Minibinder mutations against a prolyl-tRNA editing protein

This site on a prolyl-tRNA editing protein from Coriobacteriia mixes exposed aromatic rings with charged side chains and open loop backbone. A binder has to cover the greasy surfaces while giving partners to the polar groups it takes away from water.

Target sequence: MGSMEGSSSLGASEKRCEQADGEAAVGAKPDGQRTWPDTHTIPGALTKADIYALLDARGIEYEAVEHPPVFSVEQADAMARLPFAEHEAKNFFLRDPKHRNYYLVTVPDHKKVDLHVVQAQFESKRLSFASEEDLAERIGIYPGAVTPFAALNAEPGSIRVALDADFRRWGWVGCHPCSNTASVHVRCEDLVALLAEAGHEVEFIEL

Starting binder, 79 residues: MTEQEEKEAKKILDAFAELFDQIKLKYLTDEKVTKEEAEKEAIELADKLMEVAKLVQPGNLEFFEQKAINQVQEVLEVQ

Folding the sequences together gives this model.
Amino acid sequence: MGSMEGSSSLGASEKRCEQADGEAAVGAKPDGQRTWPDTHTIPGALTKADIYALLDARGIEYEAVEHPPVFSVEQADAMARLPFAEHEAKNFFLRDPKHRNYYLVTVPDHKKVDLHVVQAQFESKRLSFASEEDLAERIGIYPGAVTPFAALNAEPGSIRVALDADFRRWGWVGCHPCSNTASVHVRCEDLVALLAEAGHEVEFIEL
Amino acid sequence: MTEQEEKEAKKILDAFAELFDQIKLKYLTDEKVTKEEAEKEAIELADKLMEVAKLVQPGNLEFFEQKAINQVQEVLEVQ
Repeated sequence: MGSMEGSSSLGASEKRCEQADGEAAVGAKPDGQRTWPDTHTIPGALTKADIYALLDARGIEYEAVEHPPVFSVEQADAMARLPFAEHEAKNFFLRDPKHRNYYLVTVPDHKKVDLHVVQAQFESKRLSFASEEDLAERIGIYPGAVTPFAALNAEPGSIRVALDADFRRWGWVGCHPCSNTASVHVRCEDLVALLAEAGHEVEFIEL
Repeated sequence: MTEQEEKEAKKILDAFAELFDQIKLKYLTDEKVTKEEAEKEAIELADKLMEVAKLVQPGNLEFFEQKAINQVQEVLEVQ
């Protein structure tokens, strides 16, 4: 039974996660470690394999760690043990009150965020979380896998993308490769360049 | 699921999504809210969603369970 810690109802239908989460070897590519199949697919959207192939095709340096997709204490422990945990991001997809403008925001996982700062950056009124339908339709992603890479699924001009300026200062970002079964560590400038190539100018925010 | 069942499920999920959004906002913004506290609150809300699903669409519990799991993951990972 793949259950949430302390609750039996949330884990009853989850797929099996019998093996310990893998740890990335220094300099390892995904093909040298245990893999975890994607649990969700969205037709026409980039998959984990597509992101790896894109990074490889561009000669972009990255480190990838595979981990289980189901939320659990095991997944939280694996994320804390990532060799790049201090650069790990969290992401949220936001919309304005009229549901006309959408914003993909990436910040360090350990930070608390003042949404007034985000709203000021975007010159927006009160922002709220976009729906699961918005995630799928606008950035080709599902809950738990949100990532700046998801902007690659969006038409230019349909969303605005922001990263916490800390990532530029660190030079690195840890985030999902469009799947909650892995995390990748890439140079911030390479990520920004990929998004710009796809028509998304990244805005940096002091949060 | 039939088209009618999908419409009914959406109404239920939309109502709960507003409540899950409140938990996500608290965890995202409040220095005093820990991951463990947000997890507990999200799981309790997910249990309530499943209670409603059992009453309204007992033939579709697997669908509602996956949606509840997704919401808890969004609260905790914001990733």

Nothing here is measured in a lab: structures and outcomes alike are computed predictions.

At the start, binder helix 1 lies against target Phe92, Leu115 and Phe129, while helix 3 reaches target Phe71, Glu132 and Pro143. Each step mutates the parent sequence, meaning the best design so far, and is compared with it.

Step 1. Change: Lys24Val. Predicted effect on the binder's hold on the target: much looser. Lys24, in helix 1, rests against target Phe129, and with valine no reliable bound structure emerges. A short, branched side chain probably cannot cover the ring as lysine's methylenes do. Lys24 stays.

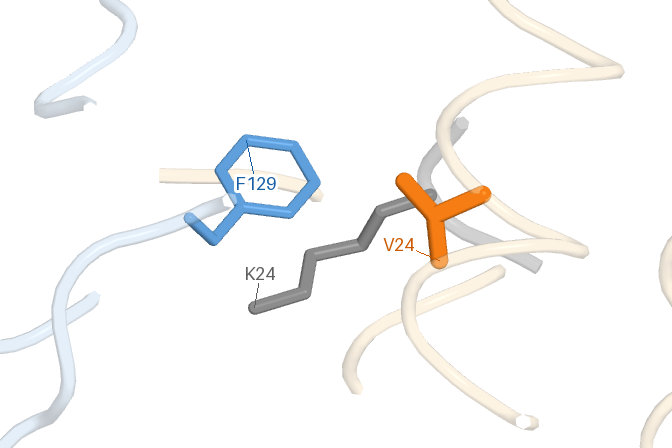
Lys24Val beside target Phe129, with the old side chain gray, the new one orange and target residues blue. These views use one predicted model apiece and draw its polar contacts as dashes; the text goes by what most predictions agree on, which may be fewer bonds.

Step 2. Asn70Gln is likely, relative to the parent sequence, detrimental to binding. Asn70, in helix 3, hydrogen-bonds to target Glu132 and touches Pro143. The variant's placement is uncertain, but one extra methylene may carry the amide past its partner. Asn70 stays.

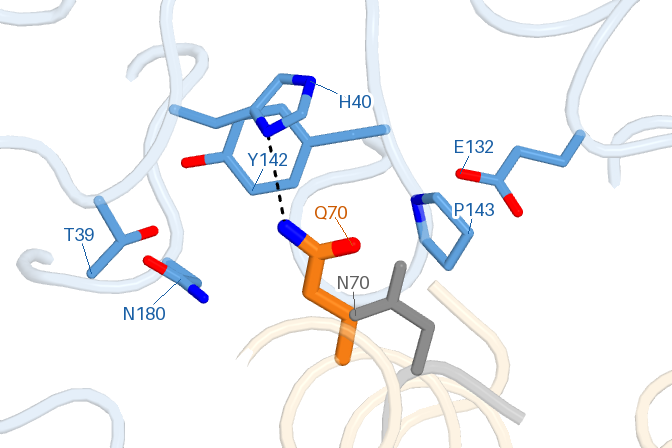
Asn70Gln with target His40, Glu132 and Pro143.

Step 3. For Ile69Lys, the prediction is that binding worsens. Neither side chain at this helix 3 position touches the target steadily, yet the binder shifts. Despite some new packing elsewhere, it loses contacts including Lys67's salt bridge to target Glu132 and Val33's backbone hydrogen bond to target Lys112. The effect seems indirect, and the mutation is dropped.

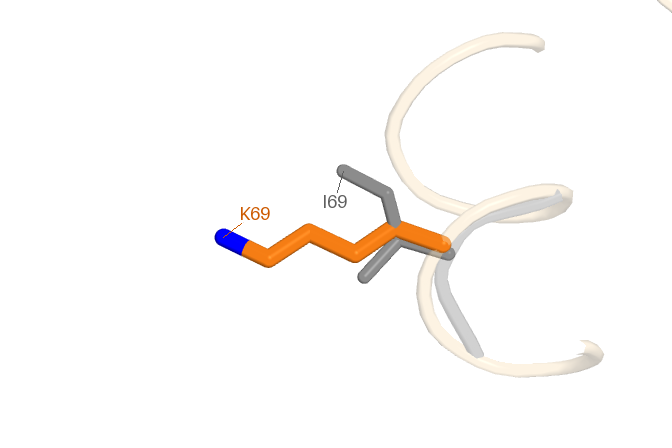
Ile69Lys, with the old binder laid onto the new pose and no target residue near enough to draw.

Step 4. If you make Ile69Asn, predicted binding goes down sharply. No dependable complex is available to explain this. Since both polar replacements fare poorly, isoleucine may support the binder's own hydrophobic packing. Ile69 stays.

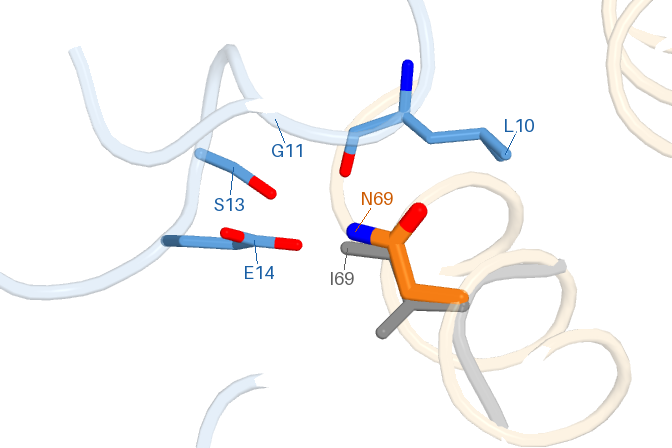
Ile69Asn laid onto the earlier pose, near target Leu10, Gly11, Ser13 and Glu14.

Step 5. Modelling says Glu74Phe strengthens the interface with the target. Both side chains lie against target Pro143 from helix 3. The partner is unchanged, but an aromatic face plausibly suits proline's nonpolar ring better than a carboxylate, which is costly to bury. Phe74 enters the parent sequence.

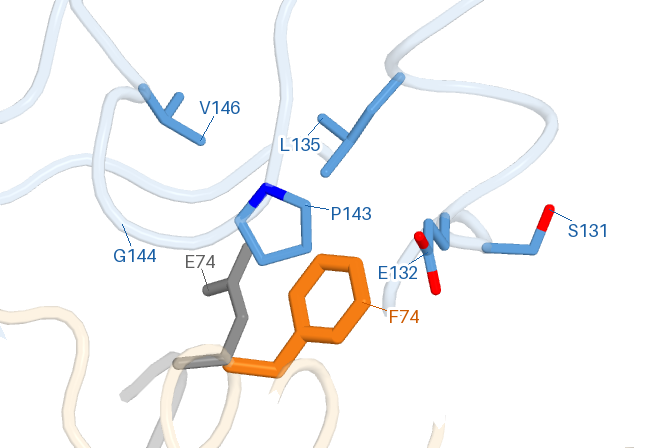
Glu74Phe with target Glu132, Leu135 and Pro143.

Step 6. The binder with Tyr27Glu and Gln79Thr is predicted to fall far short of the parent sequence. The backbone of Tyr27, in helix 1, hydrogen-bonds to target Lys112. Terminal Gln79 bonds to the backbone of target Val146 and touches His176. The variant cannot be placed reliably, and neither mutation can be blamed alone. Both are dropped.

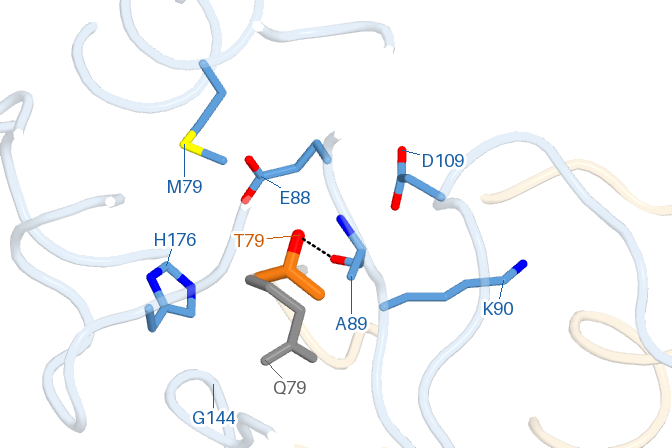
Gln79Thr with target Lys90, Asp109 and His176.

Step 7. Change: Glu31Phe with Glu77Ala. Predicted hold on the target: much looser. Loop residue Glu31 lies against target Lys112, and Glu77 in helix 3 against target Lys90. Removing two acids beside lysines may cost electrostatic attraction, though the variant's contacts are unresolved and the two effects cannot be separated. Both glutamates stay.

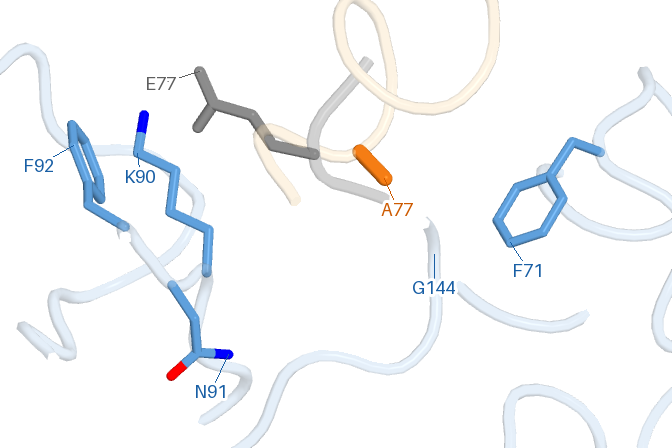
Glu77Ala with target Lys90, Asn91, Phe92 and Gly144.

Step 8. Leu25Phe is likely very detrimental to binding. Leu25, in helix 1, meets target Leu115, whereas the variant has no well-defined binding mode. Both residues are hydrophobic, so the ring's bulk or shape is the probable difficulty. Leu25 stays.

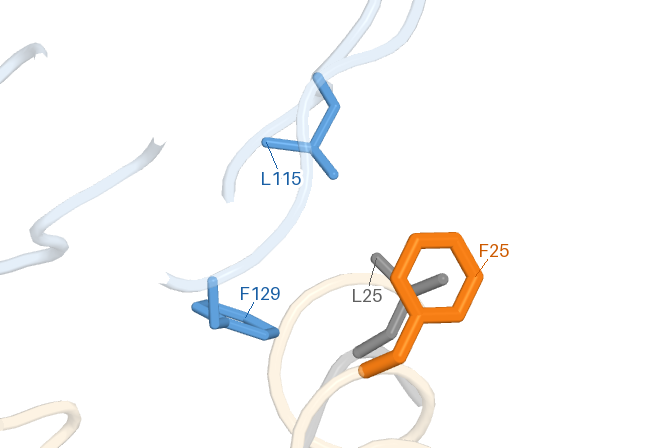
Leu25Phe with target Leu115 and Phe129.

Step 9. For Val33Glu, the prediction is that binding holds about level. This loop residue hydrogen-bonds to target Lys112 through its backbone before and after, which may explain the tolerance. Binder Gln73 loses touch with target Phe71 at no evident cost. The parent sequence keeps Val33.

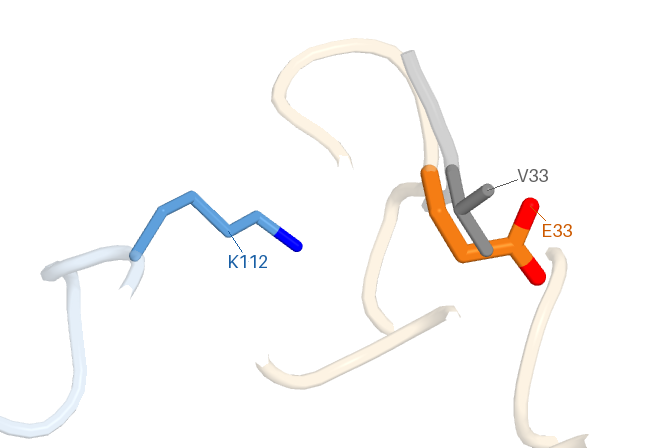
Val33Glu beside target Lys112.

Step 10. If you make Asn70Glu, expected binding goes down steeply. Asparagine's contacts with target Glu132 and Pro143 give way to an uncertain complex. Glutamate has the extra length of glutamine and also brings a negative charge toward Glu132, which may be why the penalty is larger than in step 2. Asn70 stays.

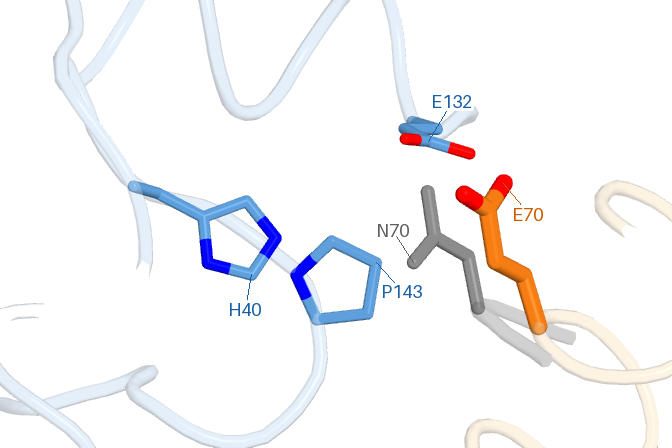
Asn70Glu with target His40, Glu132 and Pro143.

Step 11. Modelling says Gln73Glu with Glu77Gly weakens the interface. In helix 3, position 73 keeps target Phe71 and adds Val70, while position 77 goes from resting on target Lys90 to grazing it and Asp109. Binder Lys24 and Ile69 gain aromatic contacts, apparently too little to compensate. Glycine may loosen the helix, or the new acid may suit its greasy neighbors poorly. Neither is kept.

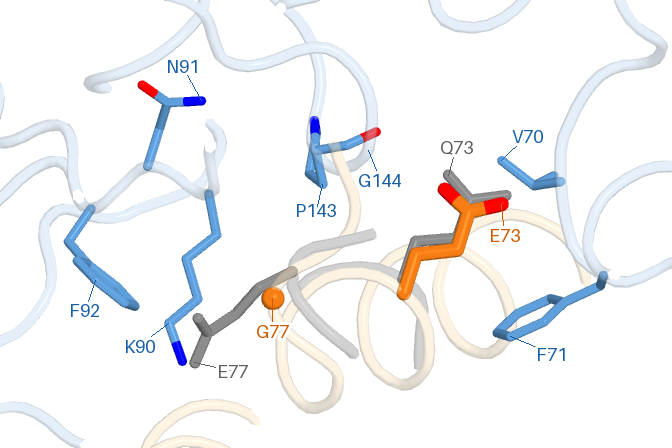
Gln73Glu and Glu77Gly with target Val70, Phe71 and Lys90.

Step 12. The binder with Leu28Tyr is predicted to underperform the parent sequence badly. Leu28, in helix 1, nestles among target Phe92, Val113 and Phe129, with a backbone-to-backbone hydrogen bond to Val113. Tyrosine yields no trustworthy arrangement and may be too large for this hollow. Leu28 stays.

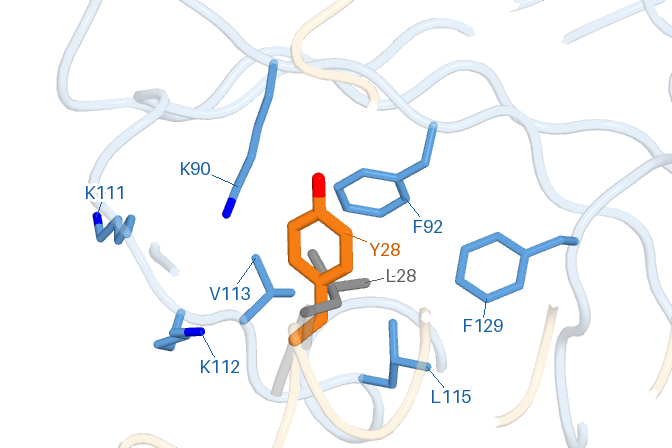
Leu28Tyr laid onto the earlier pose, among target Phe92, Val113, Leu115 and Phe129.

Step 13. Change: Gln66Asn with Asn70Leu. Predicted hold on the target: much looser. Neither new helix 3 residue makes a lasting contact. Gln66 only brushes target His40, whereas Asn70 gives target Glu132 a hydrogen bond that leucine's side chain cannot. Position 70 is the likelier cause, though it is not isolated here. Both mutations are dropped.

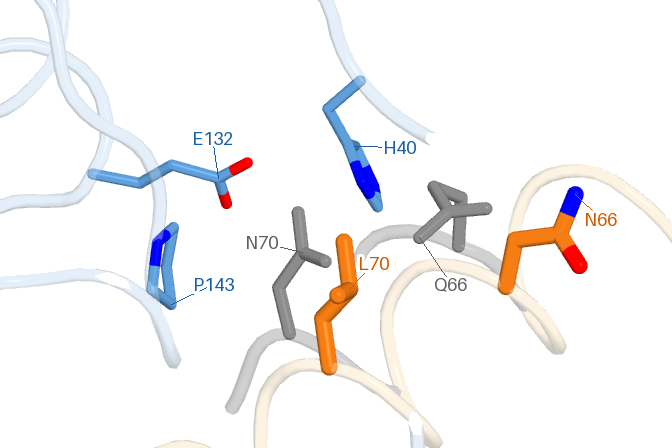
Asn70Leu and Gln66Asn with target His40, Glu132 and Pro143.

Step 14. Tyr27Ile with Leu28Phe is likely very detrimental to binding. In the parent sequence these helix 1 neighbors engage target Lys112 and the Phe92 hollow, respectively. The variant's position is unclear. Crowding at 28 would fit step 12, but isoleucine may contribute. Neither is kept.

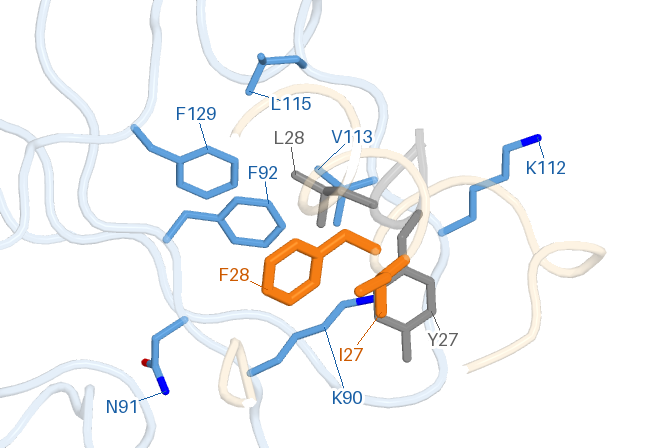
Leu28Phe and Tyr27Ile with target Phe92, Lys112, Val113 and Phe129.

Step 15. For Asp21Phe with Leu28Phe, the prediction is that binding worsens greatly. Both original helix 1 residues touch target Phe129, and the variant finds no convincing fit. A ring at 28 again accompanies a large loss, although the share due to Phe21 is unknown. The parent sequence stands.

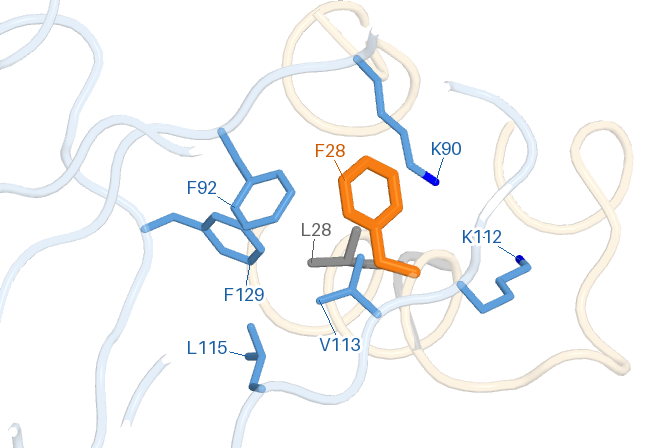
Leu28Phe laid onto the earlier pose, among target Phe92, Val113 and Phe129.

Step 16. If you make Ile43Tyr and Gln73Val, predicted binding goes up. Position 43, in helix 2, has no steady target contact before or after. Binder Val73 keeps target Phe71 and adds Pro143, a plausible match for a small nonpolar group. The binder shifts, and its Glu77 gains a hydrogen bond to the backbone of target Gly144 and touches Val146. Neither mutation earns sole credit, and both enter the parent sequence.

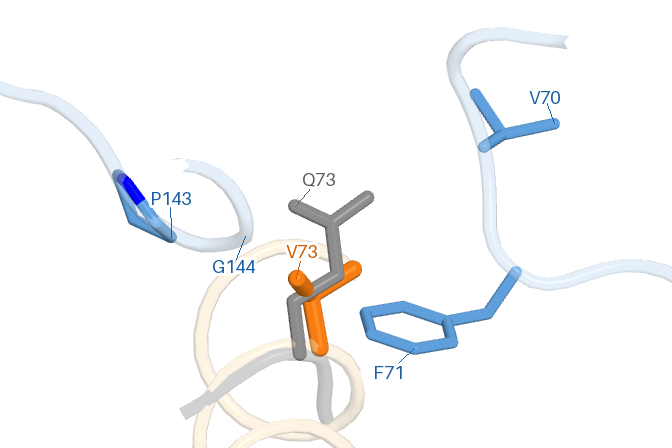
Gln73Val with target Val70, Phe71, Pro143 and Gly144.

Step 17. Modelling says Gln79Leu greatly strengthens the interface. By now terminal Gln79 only skims target Lys90 and Asp109, whereas Leu79 hydrogen-bonds to Lys90 through its backbone. The binder moves again: its Tyr27 meets target Lys112, its Lys35 meets target Val73, and its Glu36 nears the like-charged target Asp77. Binder Leu25 and Leu28 release target Leu115 and Val113, respectively. A backbone bond does not require leucine, so the gain may come from the overall repositioning. Leu79 is carried forward.

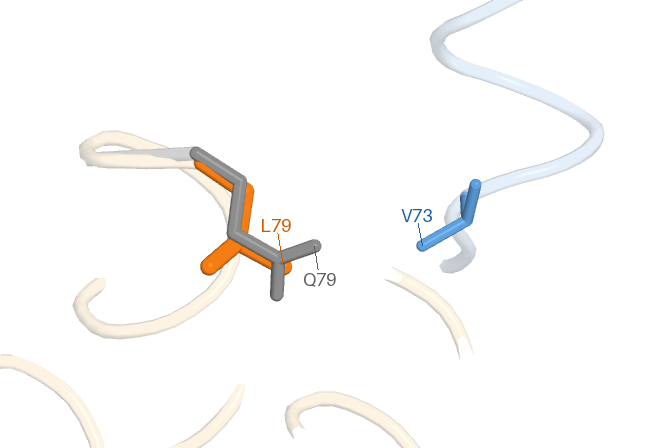
Gln79Leu, with the old binder laid onto the new pose and target Val73 drawn.

Step 18. The binder with Glu77Val is predicted to underperform the parent sequence by a wide margin. Glu77 hydrogen-bonds to the backbone of target Gly144, Ala145 and Val146, while valine merely grazes target Lys90 and Asn91. The binder shifts and trades several other contacts. The loop probably cradles the carboxylate with its backbone amides, an interaction valine cannot offer. The losses in steps 7 and 11 agree with a need for this acid, though each involves another mutation and an earlier pose. Glu77 stays.

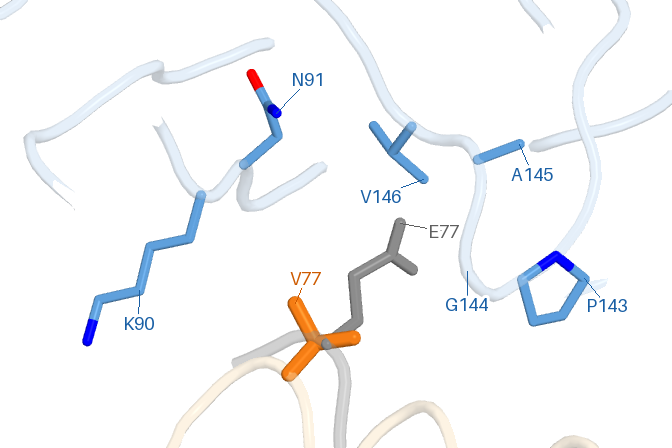
Glu77Val with target Lys90, Asn91, Gly144, Ala145 and Val146.

The best design overall comes from step 17 and carries Ile43Tyr, Gln73Val, Glu74Phe and Gln79Leu. Its interface is modelled with confidence, and it is predicted to bind far better than the start.

Final sequence: MTEQEEKEAKKILDAFAELFDQIKLKYLTDEKVTKEEAEKEAYELADKLMEVAKLVQPGNLEFFEQKAINQVVFVLEVL

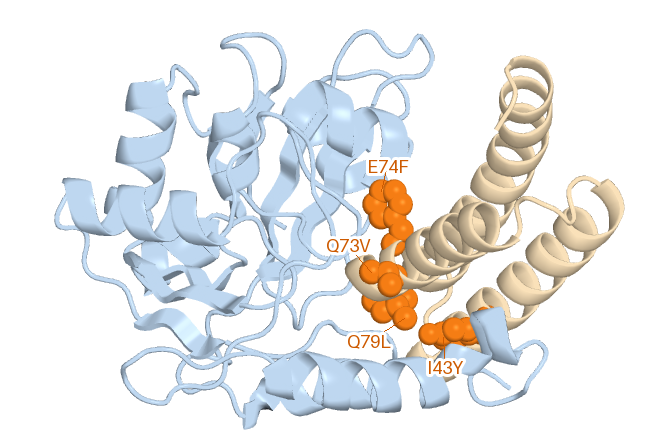
The whole final complex, with the target pale blue, the binder pale orange and side chains that differ from the start as orange spheres.

On binder helix 3, the predictions favor nonpolar packing flanked by well-fitted polar groups. Val73 and Phe74 together cover target Phe71, Leu135 and Pro143. Position 70 favors asparagine's short amide, which bonds to target His40 and Glu132, and position 77 favors glutamate facing the target's Gly144 to Val146 backbone. At the terminus, leucine is preferred to glutamine. Binder Lys10 and Lys67 form salt bridges with target Glu133 and Glu132, and binder Tyr43 ends up bonding to the backbone of target Phe71, though none of these three is tested alone.

On helix 1, the predictions favor a long side chain at 24 against target Phe129, and leucine at 25 and 28, the latter against target Phe92 and Phe129. They disfavor aromatic rings at binder positions 25 and 28, polar residues at 69, longer or acidic residues at 70, and removal of the carboxylate at 77.